Side-chain changes in a minibinder for a Planctomycetaceae metallopeptidase

The target was a metallopeptidase from Planctomycetaceae, possibly a single domain of it.

Target sequence: MLHELAHAYHDRVLGFAYGPIRKAWDKIVASKKYEKVLHIRGRQVRHYALTNHKEFFAEMSEAFFDTNDFYPFVRAELRDFEPEVFALLKAVWSEGEPPKPKTPARKKK

Starting binder sequence: GEAVIQRALSRYMRFHRLFRADGANLASFSADDPDDRAQAARVMHRQTGKSEPEGEREVLAGFAEIMSAVARMSPAELRRFMRLLPRALQ

All structures here were computed models, and every binding outcome was a prediction drawn from them, not a measurement.

The first variant changed binder alanine 27 to phenylalanine and ranked far worse than the starting design. Ala27, in a loop, had made backbone hydrogen bonds with target Met1, Leu2 and His3 and rested against Leu2 and Asp66. Phe27 lost the His3 bond and that packing, suggesting that the ring was too bulky for the site.

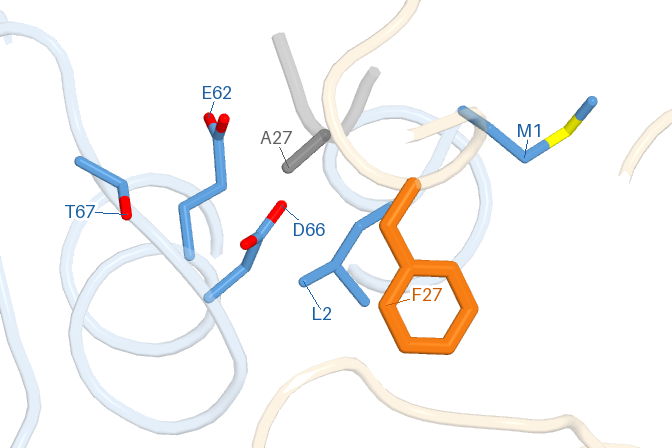
Binder alanine 27 to phenylalanine near target Met1, Leu2 and Asp66, with the old side chain gray, the new one orange and target residues blue. Here and below, any dashes link polar atoms that lie close in one sampled model; the text counts only contacts that most of the models share.

Changing alanine 27 to phenylalanine together with proline 75 to methionine was predicted to be very harmful. Binder Pro75, in helix 4, had only grazed target Arg12 and Val13. The variant could not be placed reliably on the target, so the role of Met75 was unclear.

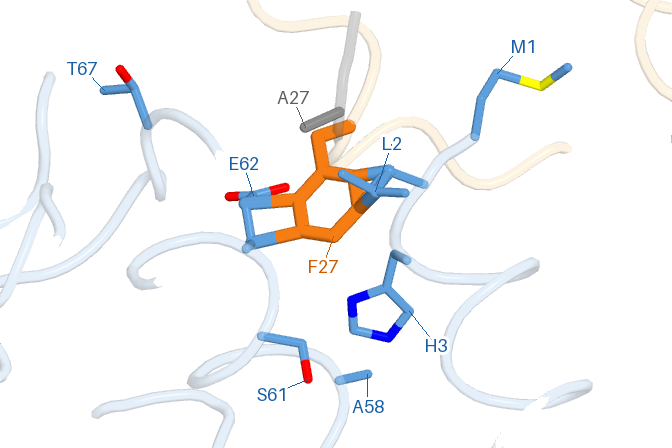
Binder alanine 27 to phenylalanine near target Met1, Leu2, His3 and Glu62.

Methionine 82 to phenylalanine, in helix 4, was predicted to be neutral. Both side chains lay against target Leu5, Tyr9 and Trp93, so this hydrophobic patch seemed to accept a ring as readily as a flexible chain.

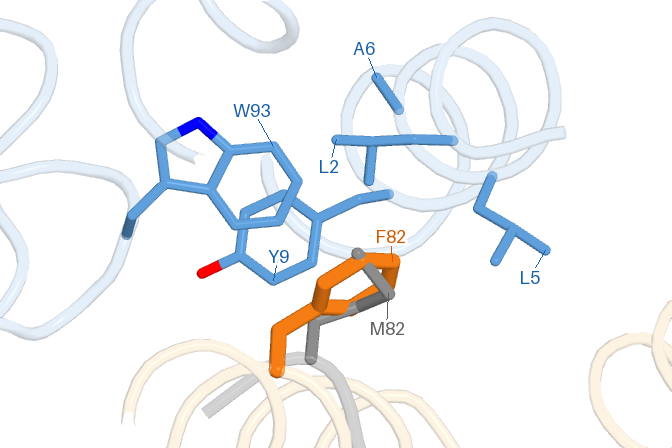
Binder methionine 82 to phenylalanine near target Leu5, Tyr9 and Trp93.

Leucine 78 to isoleucine, also in helix 4, ranked about the same. The isomer kept target Arg12 and Val13 as neighbors and exchanged Ala8 for Tyr9, apparently an even trade. The starting design remained the running best.

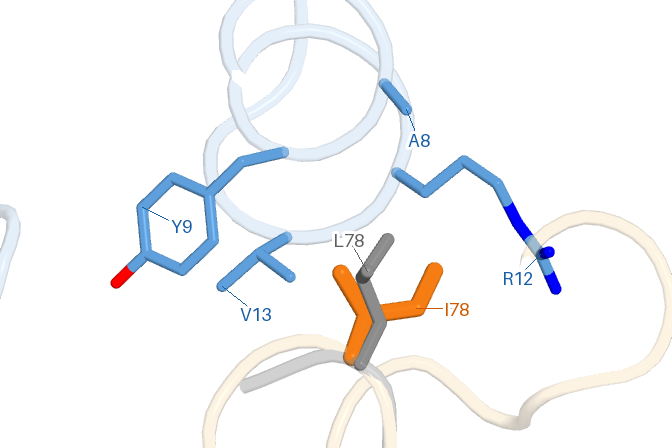
Binder leucine 78 to isoleucine near target Ala8, Tyr9, Arg12 and Val13.

Alanine 27 to serine, combined with arginine 79 to lysine, was predicted to strengthen binding, and this variant became the running best. Ser27 preserved the backbone bonds, touched target Glu62 and hydrogen-bonded to Asp66, as suits a small hydroxyl beside acidic groups. In helix 4, Lys79 kept target Tyr9 but gave up the arginine's contacts with Val13, Glu97 and Pro98. Neither change could be credited alone.

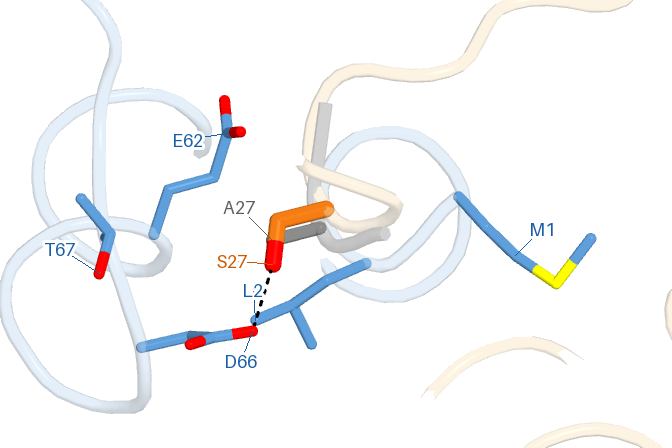
Binder alanine 27 to serine near target Met1, Leu2, Glu62 and Asp66.

A variant with phenylalanine 63 to tyrosine and lysine 79 back to arginine ranked worse. Arg79 regained its earlier partners, but Tyr63, in helix 3, touched target Met1 without the phenylalanine's contact with Glu4. Binder Ser27 also switched its hydrogen bond from target Asp66 to Glu62. Either change could have been responsible.

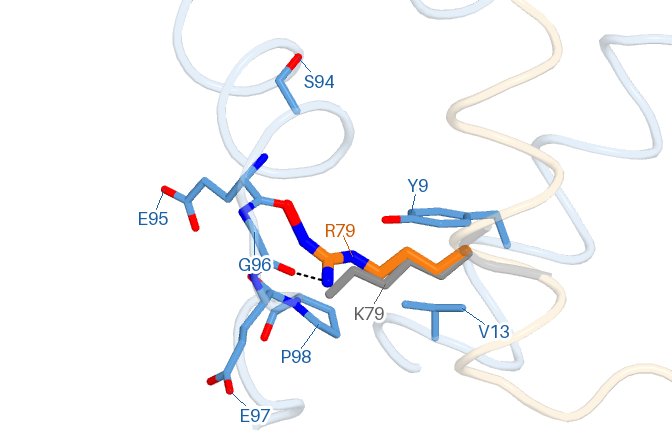
Binder lysine 79 to arginine near target Tyr9, Val13, Glu97 and Pro98.

Serine 27 to aspartate made the binder less likely to bind, by the model. The backbone bonds survived, but a negative charge now sat close to target Glu62 and Asp66. Repulsion probably outweighed a new hydrogen bond from binder His16 to target Asp66.

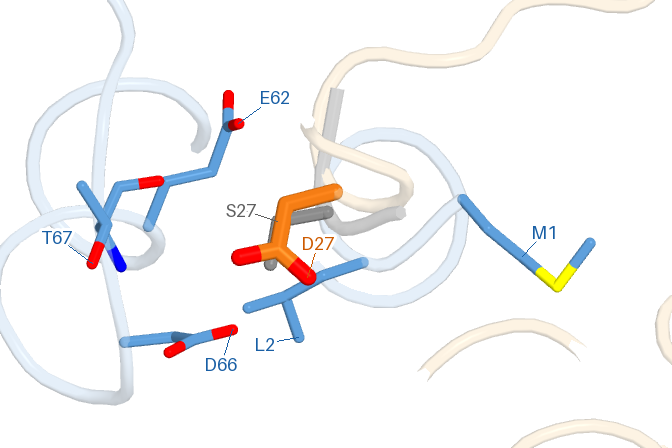
Binder serine 27 to aspartate near target Glu62 and Asp66.

Leucine 9 to valine, paired with lysine 79 to arginine, was predicted to be deleterious. Binder position 9, in helix 1, had no consistent target contact with either side chain, while Arg79 lay against target Tyr9 and Glu95. Both variants that restored arginine had ranked lower, hinting at a preference for lysine, but each carried another change.

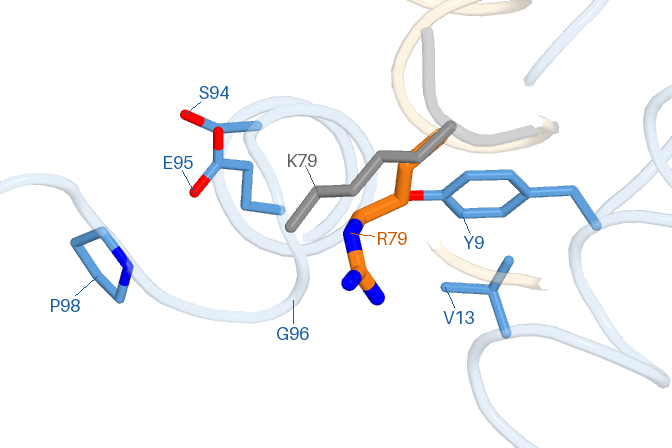
Binder lysine 79 to arginine near target Tyr9 and Glu95.

Leucine 85 to valine, in helix 4, was predicted to be harmless. Leu85 had only brushed target Leu2 and Leu5, and Val85 still brushed Leu2. Hydrogen bonds from binder Tyr12 to the target Leu2 backbone and from binder Asn25 to target Asp69 disappeared without evident cost.

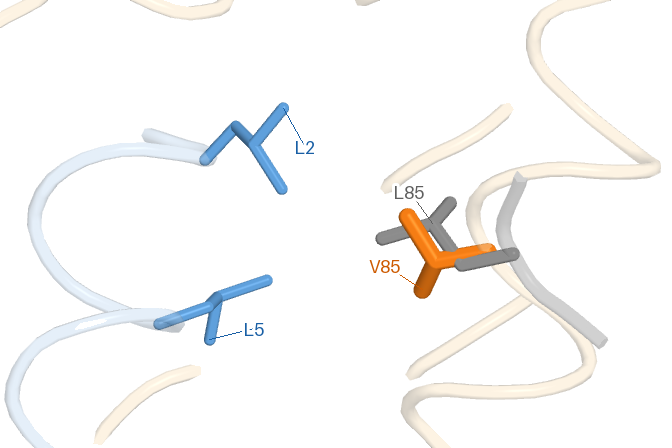
Binder leucine 85 to valine near target Leu2 and Leu5.

Isoleucine 66 to leucine, in helix 3, left the ranking essentially unchanged. The side chain shifted from target Met1 to Leu5, one hydrophobic partner for another. Binder Ser27 traded its bond to target Asp66 for bonds to Glu62 and the Thr67 backbone, suggesting that its exact partner mattered little.

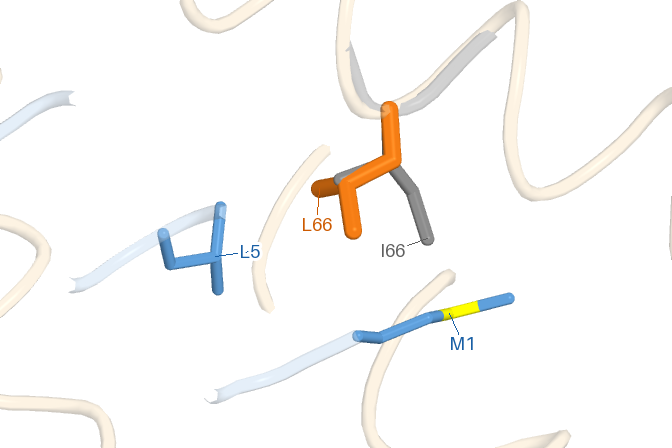
Binder isoleucine 66 to leucine near target Met1 and Leu5.

Together, methionine 82 to leucine and arginine 83 to glutamate were predicted to weaken binding greatly. Leu82 retained target Leu5, Tyr9 and Trp93. Its helix 4 neighbor Arg83 had packed against target Ser94 and hydrogen-bonded to its backbone, whereas Glu83 hardly reached it. The charge reversal near target Glu95 and Glu97 was a plausible cause, although it was not isolated.

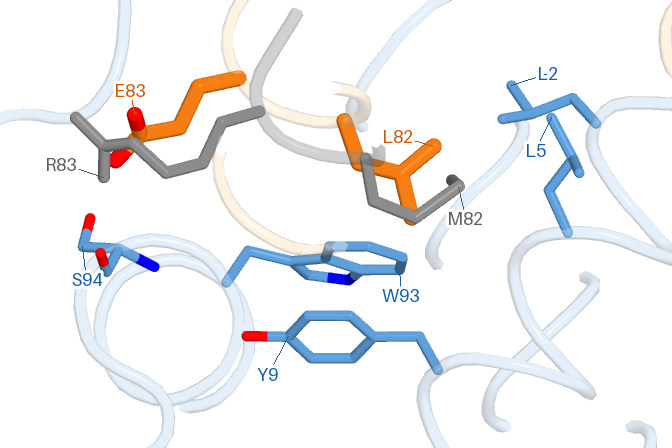
Binder methionine 82 to leucine and arginine 83 to glutamate near target Leu5, Tyr9, Trp93 and Ser94.

Tyrosine 12 to aspartate, in helix 1, ranked far worse. Tyr12 had covered target Met1 and Leu5 and bonded to the Leu2 backbone. The short, charged aspartate lost that bond and scarcely met either hydrophobic side chain, probably leaving a poorly filled gap.

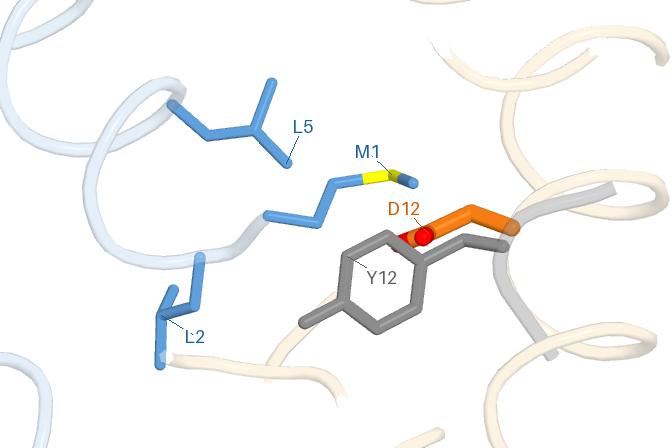
Binder tyrosine 12 to aspartate near target Met1, Leu2 and Leu5.

Serine 30 to lysine with proline 75 to tryptophan was predicted to be harmful. Lys30, in the loop, reached target His3 where serine had no stable contact, and Trp75 settled against target Val13. However, binder Asn25, Ser27 and Leu78 lost contacts with target Asp69, Glu62 and Ala8, respectively. Similar losses had been tolerated before, so the cause remained uncertain.

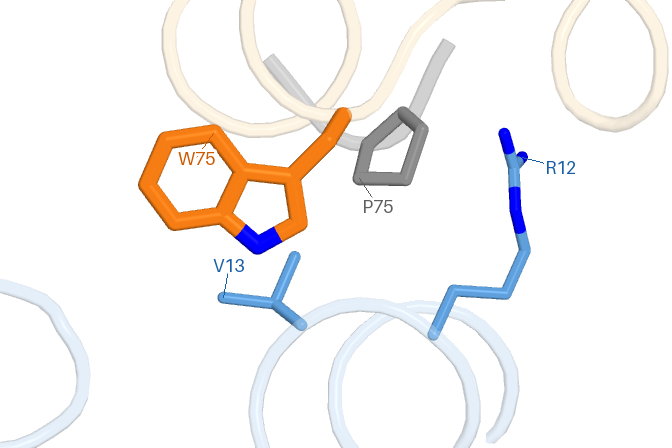
Binder proline 75 to tryptophan near target Arg12 and Val13.

With tyrosine 12 changed to phenylalanine, the binder was much less likely to bind, by the model. The ring still covered target Met1 and Leu5, but the bond to Leu2 was gone, as was the backbone bond from binder Ser28 to target Glu62. The hydroxyl evidently mattered, yet the Val85 variant had lost the Leu2 bond harmlessly, so that bond alone was an incomplete explanation.

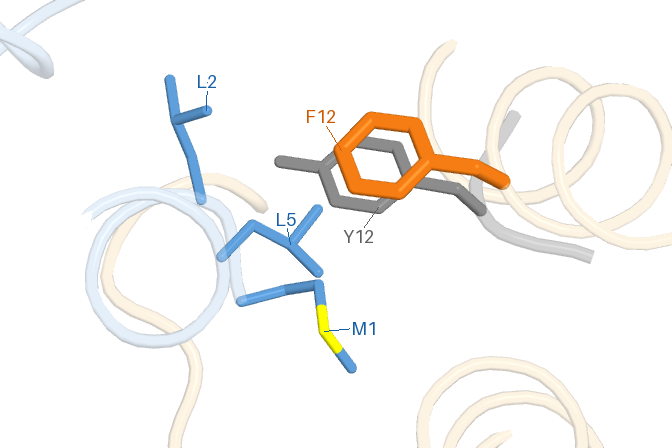
Binder tyrosine 12 to phenylalanine near target Met1, Leu2 and Leu5.

Leucine 85 to histidine was predicted to be strongly deleterious. His85 skimmed target Leu2, and the contacts lost matched those lost with valine, so they did not explain the difference. A polar ring may have fitted badly where aliphatic side chains were accepted.

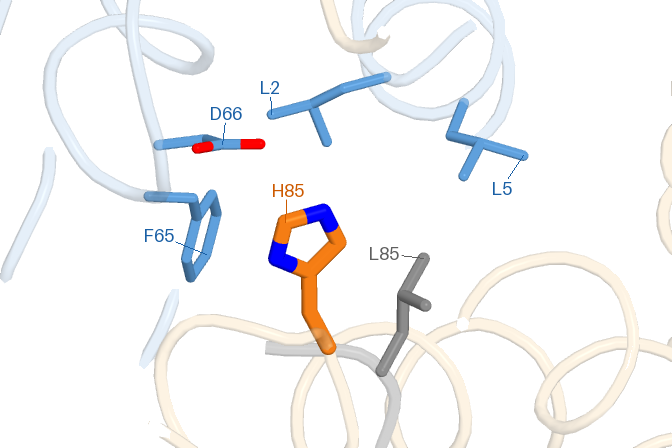
Binder leucine 85 to histidine near target Leu2 and Leu5.

Serine 28 to valine plus phenylalanine 81 to glycine ranked far worse, and no dependable complex emerged. Ser28, in the loop, had hydrogen-bonded to target Asp69 and, through its backbone, to Glu62, while Phe81 had rested on target Leu5. Valine lacks a hydroxyl, and glycine removed a ring and could have loosened helix 4, so either might have been costly.

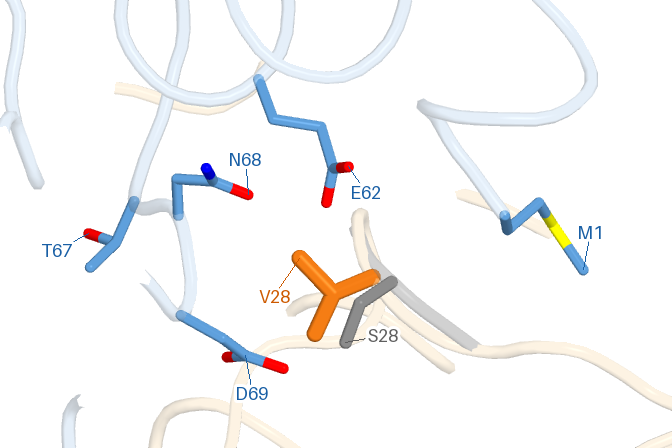
Binder serine 28 to valine near target Glu62 and Asp69, with the variant overlaid on the earlier design's pose.

Isoleucine 66 to tryptophan was predicted to weaken binding sharply. Trp66 reached both target Met1 and Leu5, but binder Tyr12 and Met67 lost their hold on Leu5. Since leucine had been tolerated here, the large indole probably crowded its neighbors aside.

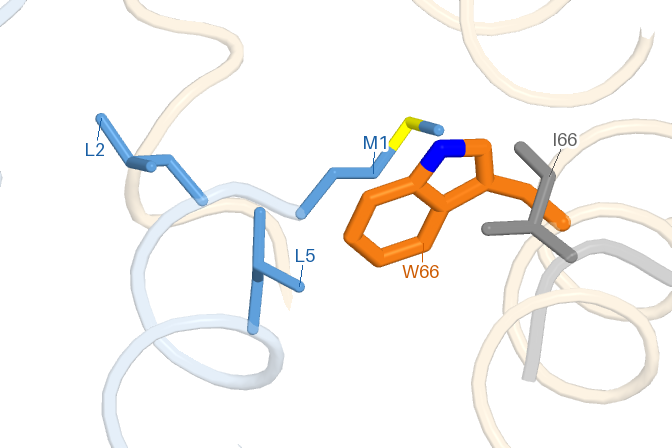
Binder isoleucine 66 to tryptophan near target Met1, Leu2 and Leu5.

Proline 86 to glutamate, in helix 4, was predicted to be beneficial and gave a new running best. Glu86 kept the contact with target Phe65 and added a salt bridge to Arg75. Binder Met82 and Leu89 also met target Phe65, and binder Leu78 met target Tyr9, although binder Tyr12 lost its bond to Leu2. The charge pairing probably helped, and removing proline may have let the helix sit more snugly.

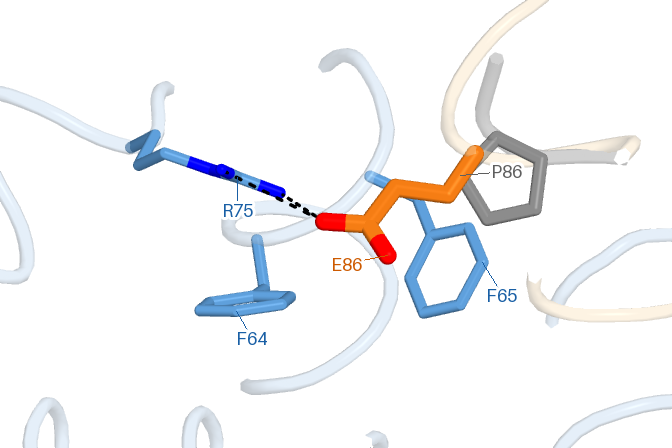
Binder proline 86 to glutamate near target Phe65 and Arg75.

This variant, carrying Ser27, Lys79 and Glu86, was the best overall. It ranked far better than the starting design, and its interface was modeled with confidence.

Final binder sequence: GEAVIQRALSRYMRFHRLFRADGANLSSFSADDPDDRAQAARVMHRQTGKSEPEGEREVLAGFAEIMSAVARMSPAELKRFMRLLERALQ

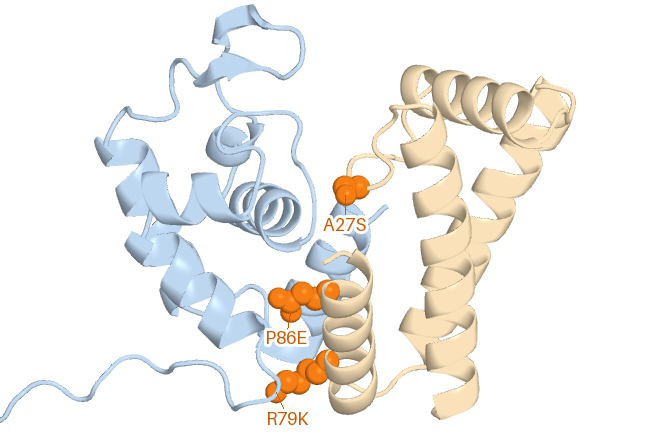
The whole final complex, with the target pale blue, the binder pale orange and side chains differing from the start as orange spheres.

The predictions favored a binder whose loop at positions 26 to 29 paired through its backbone with target Met1 to His3. Position 27 needed a small, uncharged side chain, and the best design had serine at both 27 and 28, facing the target's acidic Glu62, Asp66 and Asp69. Around target Met1, Leu5 and Tyr9, the models favored tyrosine specifically at binder position 12, medium aliphatic residues at 66, 78 and 85, and methionine or phenylalanine at 82, with binder Phe63, Met67 and Phe81 completing the hydrophobic face. Glutamate was favored at binder position 86, opposite target Arg75. Lys79 and Arg83 appeared worth keeping, though neither was tested alone.

The predictions argued against bulk or negative charge at binder position 27, phenylalanine or aspartate at 12, tryptophan at 66 and histidine at 85. Glutamate at 83 and glycine at 81 were also suspect, but only on the evidence of paired changes.